The binder covered a patch on a bacterial ester cyclase made up of a short helical stretch, an exposed loop and a strand at the end of the chain. The starting design, a 69-residue minibinder, paired its fourth strand with that target strand and rested its first helix against the loop.

Target sequence: MENNIAKNKEVVRTLLVDAMPHGNFDFIKEVVSKDAITQRAGFANLFISQGDAIPPRGNFLEWVEKGWKPLSESLTNQTVEVYDLMGDGNKVLMRYHMTAIHKNTFAGVPATGKKVEWDEIASIEFGEDGKIKSLWFMCEELKLALELGLKVIK

Starting binder: MIVLYITKGRFYKVVKTEDGISVKEITKEEKNELAKIPGTELVLSIDDDPDNPPTPEEVAKAILKVLEN

The predicted pose of the binder on its target:
Amino acid sequence: MENNIAKNKEVVRTLLVDAMPHGNFDFIKEVVSKDAITQRAGFANLFISQGDAIPPRGNFLEWVEKGWKPLSESLTNQTVEVYDLMGDGNKVLMRYHMTAIHKNTFAGVPATGKKVEWDEIASIEFGEDGKIKSLWFMCEELKLALELGLKVIK
Amino acid sequence: MIVLYITKGRFYKVVKTEDGISVKEITKEEKNELAKIPGTELVLSIDDDPDNPPTPEEVAKAILKVLEN
């Protein structure tokens, strides 16, 4: 019981702090179920704002390919600082701080070259096979939008 | 001055002059090029329905309110 929780916490830390920021897709595919569902796949409204049809809920590995990879080409030099990492049962919650450099068009905004930063929280659930089966993300989308110079209305 | 009004799947170029306000729907590519012009403002609408896009009049009214603030 406690051993599984500790292992799950380390999988999530490695996934979010290292594998995703550095594009280690072999690790991602190893620890995430092929049918894993993500929700609010990070920046859902910002993806909409640049005209991308990336749904807020769908297959996580597809989102990595179609959403996260292009995002990482625009928001580069990503760093992740962990604030909280908690596990209970088959769930892990992580609260963390993101930084990146705005090097290419993102959210319809041409590169500013500036450092951007925002907080996120992830709620991640493991299946009985020990792989991640669902992911939920919430991020400070408004803060990031304003840092990029967007004005947001109803 | 140029304002780019960004909705769900649609982009509008809004230009306000002393003679009035004009609204034109543009492509994603045109929006990206116009966004490079210094002084261009980008306005994101978060409540638009892609099946019921705003009329040019609604876009103009929304942008006039933004410019007043």
């Amino acid at each position: 019981m406690e051993n599984n929780i500790a292992k799950n916490k380390e999988v999530v830390r490695t996934l979010l702090v290292d594998a995703m920021p550095h594009g280690n897709f072999d690790f991602i595919k190893e620890v995430v179920s092929k049918d894993a569902i993500t929700q609010r796949a990070g920046f859902a409204n910002l993806f909409i704002s640049q005209g991308d049809a990336i749904p807020p809920r769908g297959n996580f590995l597809e989102w990595v390919e179609k959403g996260w990879k292009p995002l990482s080409e625009s928001l580069t030099n990503q760093t992740v600082e962990v604030y909280d990492l908690m596990g209970d049962g088959n769930k892990v919650l992580m609260r963390y701080h993101m930084t990146a450099i705005h090097k290419n068009t993102f959210a319809g905004v041409p590169a500013t070259g500036k450092k951007v930063e925002w907080d996120e929280i992830a709620s991640i659930e493991f299946g009985e096979d020990g792989k991640i089966k669902s992911l939920w993300f919430m991020c400070e989308e408004l803060k990031l939008a304003l840092e990029l110079g967007l004005k947001v209305i109803k | 001055m140029i304002v780019l009004y960004i909705t769900k799947g649609r982009f509008y170029k809004v230009v306000k002059t002393e003679d009035g306000i004009s609204v034109k729907e543009i492509t994603k590519e045109e929006k990206n090029e116009l966004a490079k012009i210094p002084g261009t403002e980008l306005v994101l609408s978060i409540d638009d329905d892609p099946d019921n896009p705003p009329t040019p009049e609604e876009v103009a009214k929304a942008i006039l309110k933004v410019l007043e603030n």

The helical stretch included target S49 and Q50, the loop included target A107 to P110, and the chain end ran from target L150 to K154. All structures and binding effects here were computed, not measured. Each step was made on the current lead, the best design up to that point.

## Step 1: Four scattered sites

The binder received I6->M + K31->N + K36->M + D47->G. I6 had packed against target S49, K36 against target P110 and D47 against target K154, while K31 grazed target Q50 and G108.

Predicted binding was improved, and this became the current lead. M36 kept the proline contact, and the other three touched the target only lightly. The contacts offered no clear explanation for the gain.

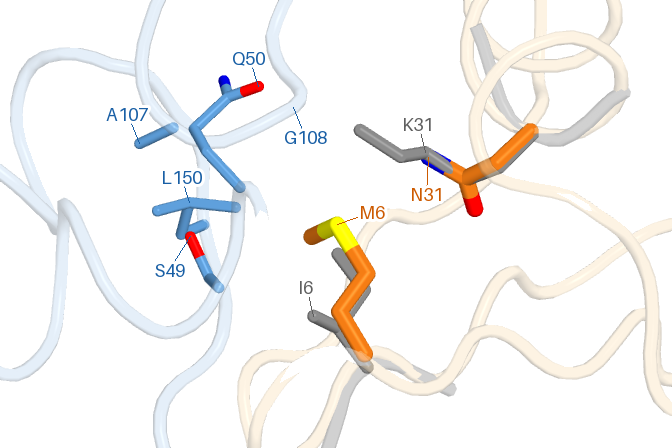
I6->M + K31->N near target S49, Q50, A107, G108 and L150, with old side chains gray, new ones orange and target residues blue. Each close-up shows one of several predicted models, with close polar atoms joined by dashes; a bond that most other predictions lack is treated as absent in the text.

## Step 2: Three strands and a helix

Next came M6->Y + F11->S + K28->T + S45->I. M6 had brushed the target's helix and loop, F11 lay against target S49 and Q50, K28 hydrogen-bonded to the target Q50 backbone, and S45 touched target I153.

Predicted affinity fell. Y6 settled on target A107 and G108 and I45 on target I153, but S11 and T28 held no steady contact. These shorter side chains probably could not reach the target helix.

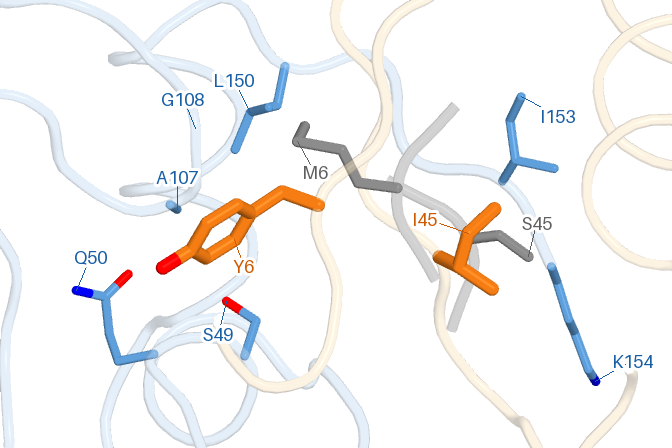
M6->Y + S45->I beside target S49, A107, G108 and I153.

## Step 3: Aliphatic exchanges

In V43->A + L44->I + V66->I, both valines had rested on target I153. L44 had touched target S49 and formed backbone hydrogen bonds with target K151 and I153.

Predicted binding was much weaker. I44 kept those bonds and added target L150 and V152, and I66 stayed on target I153. However, A43 made only glancing contact, and binder I46 lost its backbone bond to target I153, suggesting that the strand pairing had frayed.

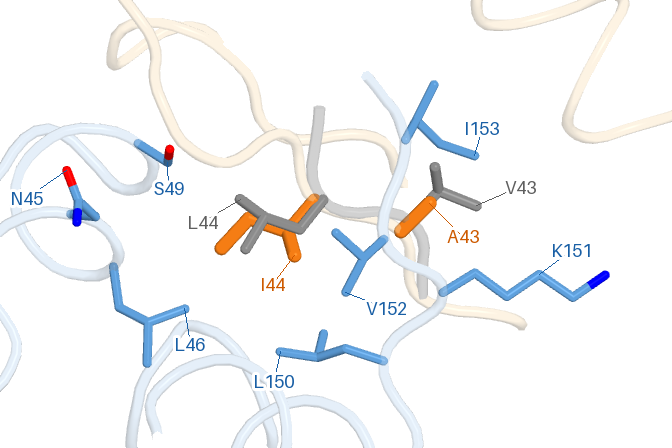
L44->I + V43->A along target S49 and L150 to I153.

## Step 4: Around the paired strand

This step combined A35->S + E41->I + I46->L + A62->Y. A35 had sat on target P110, E41 formed a salt bridge with target K151, and A62 grazed target I153. I46 packed against target N45 and V152, with a backbone bond to target I153.

Predicted affinity dropped sharply. No reliable binding pose emerged, so the cause could not be traced.

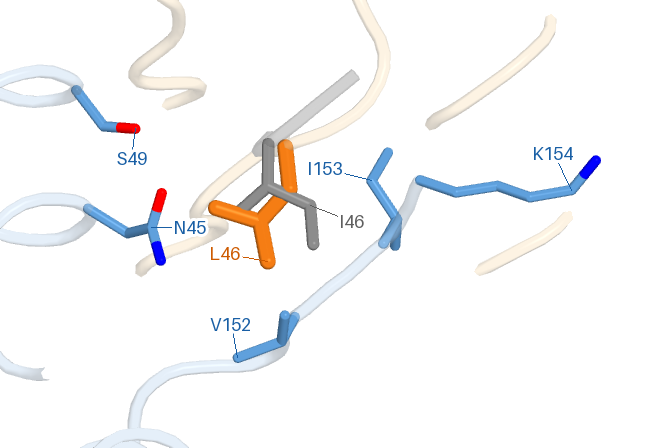
I46->L near target N45, V152 and I153.

## Step 5: Helices and position 42

The substitutions were K28->Q + M36->L + L42->R + V66->S. In order, the original residues had contacted target Q50, P110, V109 and I153.

Predicted binding was reduced. L36 and R42 preserved their packing, but Q28 lacked the hydrogen bond to target Q50, and S66 lost steady contact. A small polar serine likely made a poor partner for target I153.

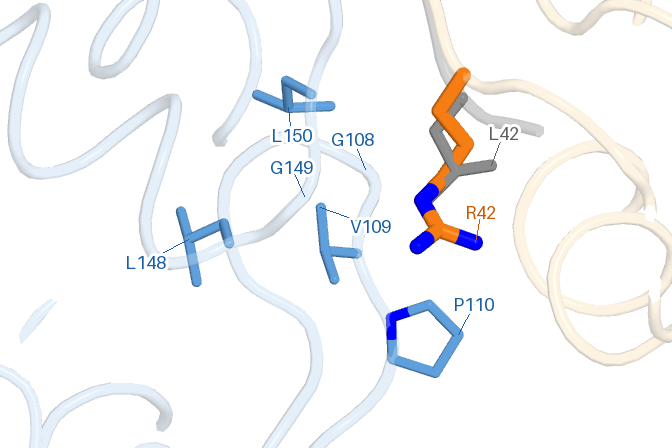
L42->R beside target V109, P110 and L150.

## Step 6: Either side of target I153

S45->G + A62->K changed a serine that had packed against target I153 and an alanine that only brushed it.

Predicted affinity rose, making this the current lead. K62 hydrogen-bonded to the target K154 backbone, while binder V43 gained packing with target K151 and binder L44 with target V152. Lysine's reach may have secured the chain end, or glycine may have let the strands settle together.

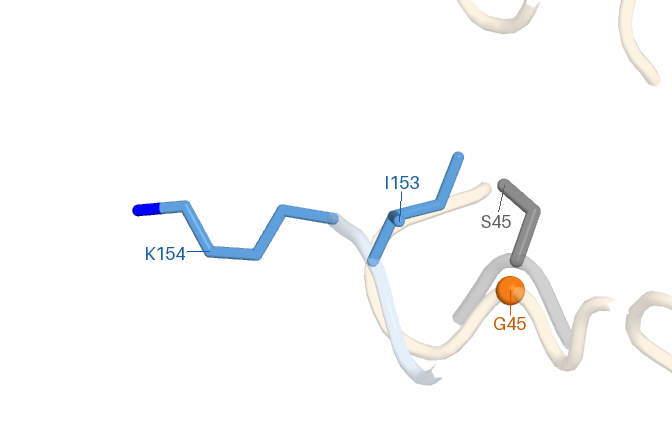
S45->G next to target I153 and K154.

## Step 7: Two aromatics

Y5->W + E41->Y replaced the tyrosine lying on target I153 and the glutamate paired with target K151.

Predicted affinity decreased greatly, and the model could not place the binder with confidence. The larger rings may have crowded the interface, though no contacts were available to check this.

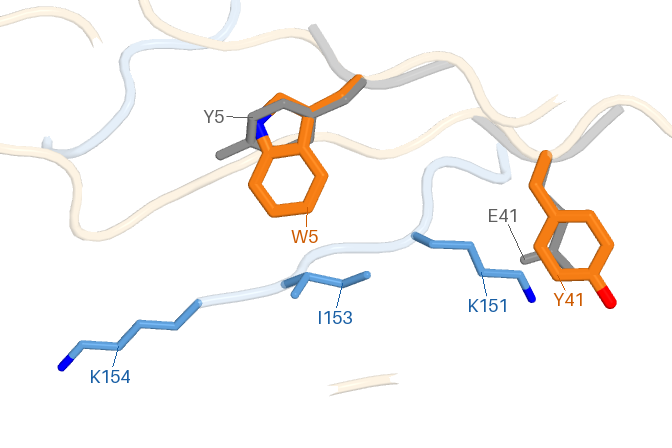
Y5->W + E41->Y near target K151, I153 and K154.

## Step 8: Three aliphatic side chains

Here the changes were N32->L + E41->I + L44->I. N32 had skimmed target T105 and G108, E41 held its salt bridge, and L44 packed against target L150 and V152.

Predicted binding was stronger, and the variant became the current lead. L32 remained peripheral, I41 lay against target K151, I44 added target S49, and binder G9 gained a backbone bond to that serine. Isoleucine's branching near the backbone suits strands and may have helped. The salt bridge proved dispensable, and neither isoleucine was inherently harmful despite steps 3 and 4.

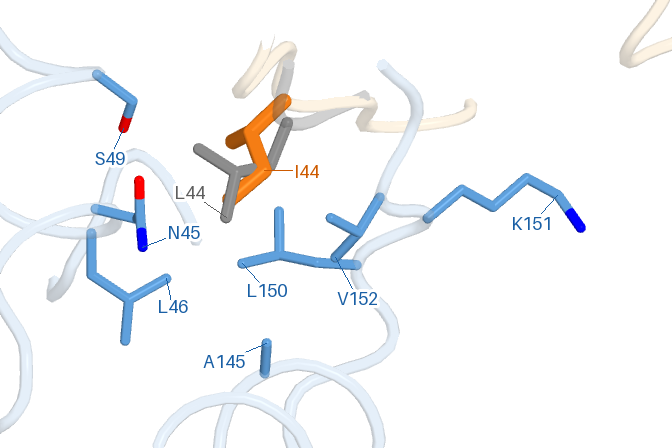
L44->I among target S49, L150 and V152.

## Step 9: Near the target helix

M6->Y + K28->S + I46->L altered a lightly touching methionine, the lysine bonded to target Q50, and the isoleucine against target N45 and V152.

Predicted binding was greatly reduced, with no dependable pose. Y6 had still allowed a pose in step 2, whereas L46 had now twice accompanied the loss of one, a clue rather than proof.

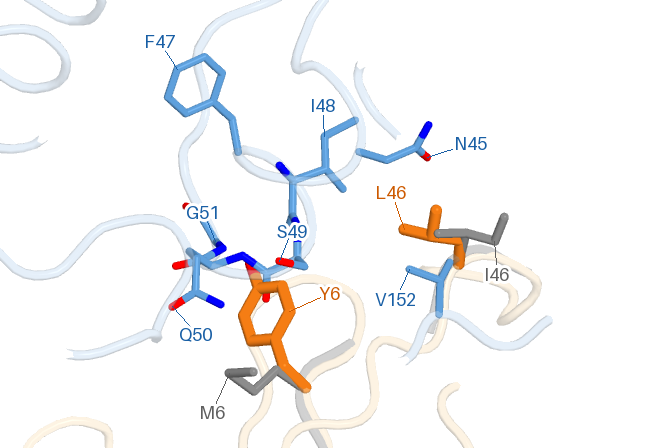
I46->L + M6->Y, laid onto the earlier design's pose, near target N45, S49, Q50 and V152.

## Step 10: Two serines and a glycine

Before G9->S + R10->S + L42->G, G9 had made backbone bonds to target I48 and S49, R10 grazed target S49, and L42 packed against target V109.

Predicted affinity fell steeply, and the binder's placement became uncertain. Glycine at 42 removed a hydrophobic side chain, while serine at 9 may have restricted the loop's backbone.

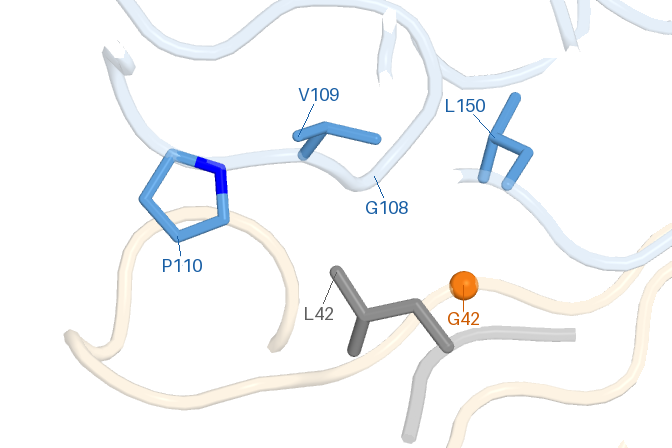
L42->G opposite target V109, P110 and L150.

## Step 11: Shape and charge

This variant carried L32->V + I41->V + L42->M + K62->E. L32 had skimmed the target loop, I41 touched target K151, and L42 target V109. K62 lay on target I153 and bonded to the target K154 backbone.

Predicted binding was far weaker. V41 kept its contact, but V32 lost touch, M42 shifted to target G108, and E62 lost the hydrogen bond. Glutamate cannot normally donate such a bond, which plausibly contributed.

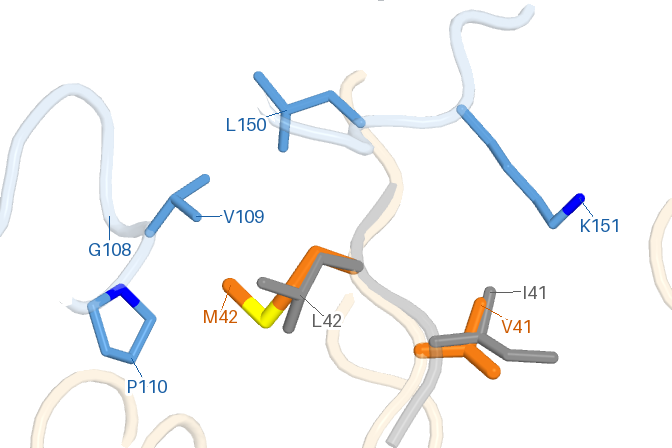
L42->M + I41->V near target G108, V109 and K151.

## Step 12: Two polar side chains

L42->N + V66->S replaced the leucine on target V109 and the valine on target K151 and I153.

A large decrease in predicted affinity followed. N42 kept its backbone bond to target K151 but lost the packing, S66 only grazed target I153, and binder K62 lost its hold. Backbone pairing apparently needed hydrophobic support.

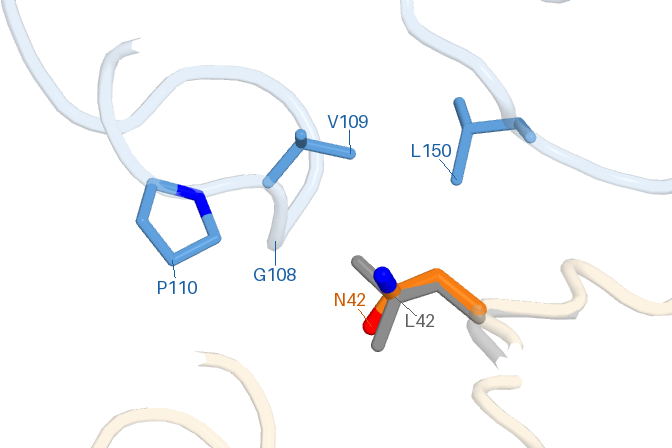
N42 from L42->N facing target G108, V109 and L150.

## Step 13: Two reversions and the second helix

In M6->I + G45->S + K62->I + I63->V, M6 had brushed the target's helix and loop. G45 and I63 grazed target I153, while K62 packed on it and bonded to target K154.

Predicted binding was much reduced. I6 and S45 regained their starting contacts, but I62 lacked the hydrogen bond, and V63 and binder V66 lost their hold on target I153. The second helix seemed to have loosened.

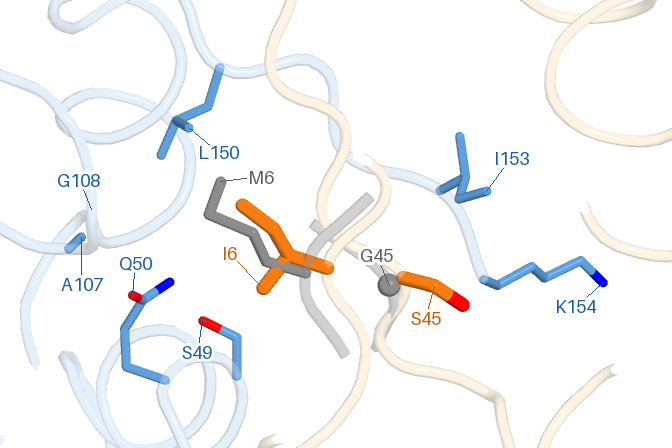
M6->I + G45->S near target S49 and I153.

## Step 14: Small changes in shape

G9->A + V43->T + I46->L involved the glycine bonded to target I48 and S49, the valine on target K151 and I153, and the isoleucine on target N45 and V152.

Predicted affinity decreased markedly, without a trustworthy pose. Every variant with L46 or a replacement for G9 had ended this way, hinting at tight geometric requirements, although none isolated either change.

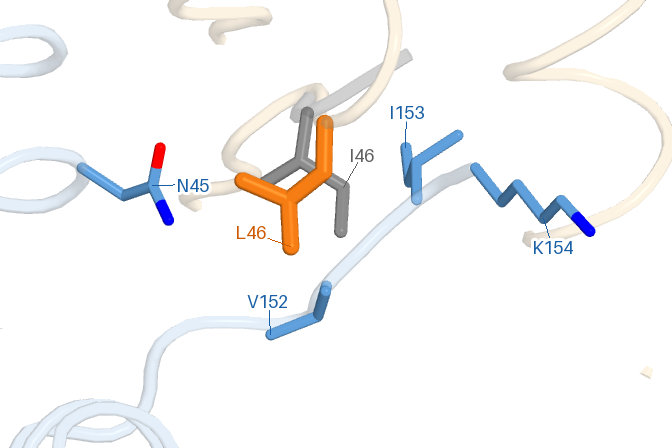
I46->L beside target N45, V152 and I153.

## Step 15: Positions 10 and 44

For R10->H + I44->V, the arginine had lightly touched target S49, and the isoleucine packed against target S49, L150 and V152.

Predicted binding was weaker. H10 made no lasting contact, and V44 retained its backbone bonds but packed only against target L150. One carbon shorter, valine probably underfilled the site.

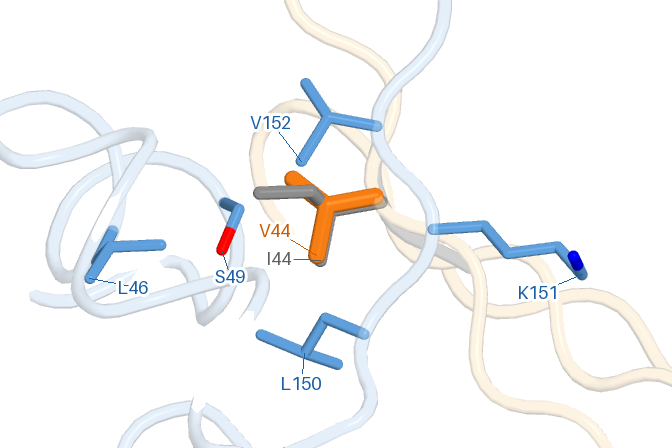
I44->V among target S49, L150 and V152.

## Step 16: A ring, a charge and a branch

Y5->W + R10->D + L42->I changed residues that had touched target I153, S49 and V109, respectively.

Predicted affinity fell a long way, and no convincing complex was modelled. W5 had also appeared in step 7, making its bulk a suspect, but the other substitutions could have been responsible.

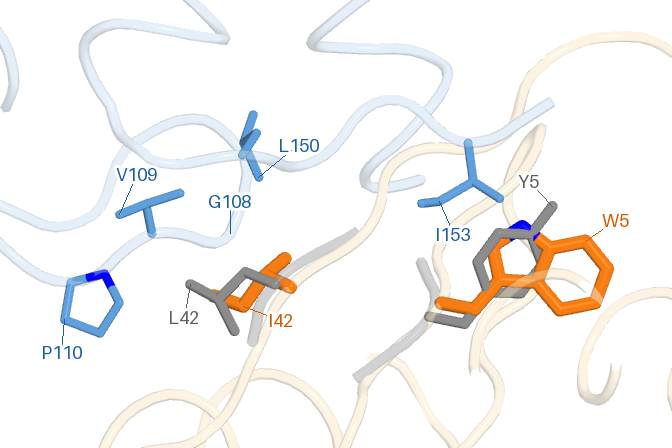
L42->I + Y5->W near target V109, L150 and I153.

## Step 17: Larger side chains

F11->W + L42->F enlarged the residues resting on target Q50 and V109.

Predicted binding was reduced. F42 reached target V109 and P110, but W11 left target Q50, and binder I44 lost target L150. The added bulk may have displaced useful packing.

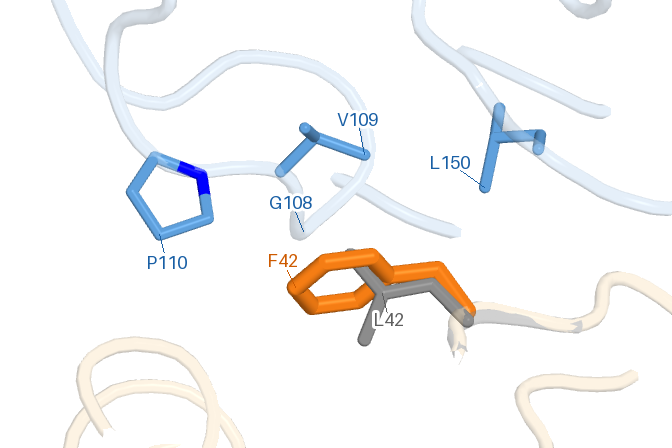
L42->F against target V109 and P110.

## Step 18: Positions 6 and 62

M6->A + K62->I replaced the methionine brushing the target's helix and loop, and the lysine contacting target I153 and K154.

Predicted affinity decreased. A6 no longer reached the loop, and I62 packed against target I153 without bonding to target K154. As in step 13, binder V66 lost target I153, suggesting that lysine helped position the helix.

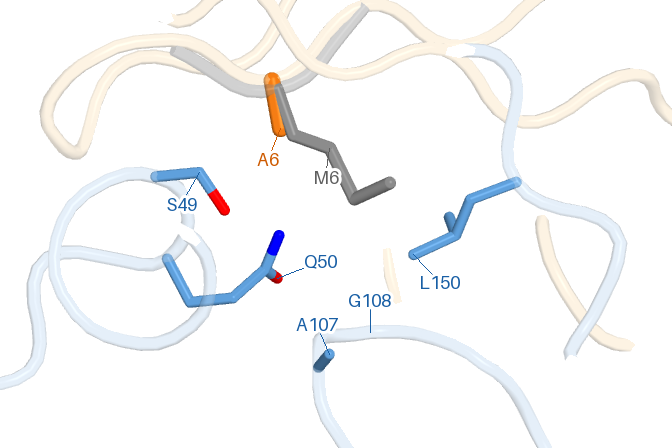
M6->A near target S49, Q50, A107 and G108.

## What the predictions favored

The best design came from step 8 and carried I6->M + K31->N + N32->L + K36->M + E41->I + L44->I + S45->G + D47->G + A62->K. Its modelled interface was confident, and its predicted binding was far stronger than the starting design's.

Final binder: MIVLYMTKGRFYKVVKTEDGISVKEITKEENLELAMIPGTILVIGIGDDPDNPPTPEEVAKKILKVLEN

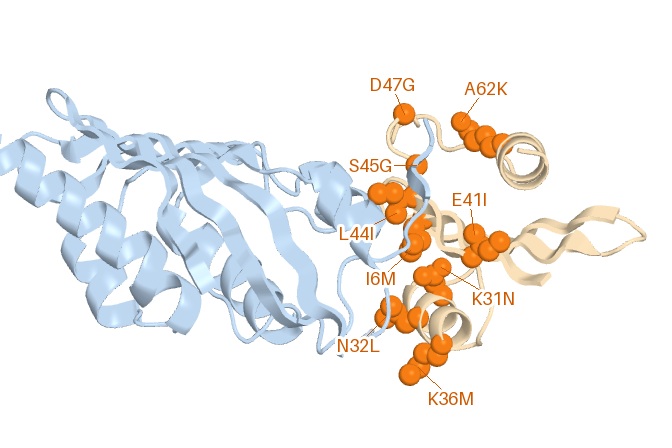
The whole final complex, with the target pale blue, the binder pale orange and side chains that differ from the start as orange spheres.

The predictions favored a binder strand paired with target K151 and I153 and supported by aliphatic side chains: L42 on target V109, I41 and V43 on target K151, and I44 and I46 around target V152. Binder Y5, V43 and V66 covered target I153, while the long hydrogen-bond donor K62 reached the target K154 backbone. At the edges, binder G9, F11 and K28 held the target helix, and A35 and M36 met target P110.

Because substitutions always came in groups, individual preferences remained inferences. The predictions argued against small polar residues at binder positions 42 and 66, shorter side chains at 28, 43 and 44, tryptophan at 5 or 11, leucine at 46, and replacing G9 or K62.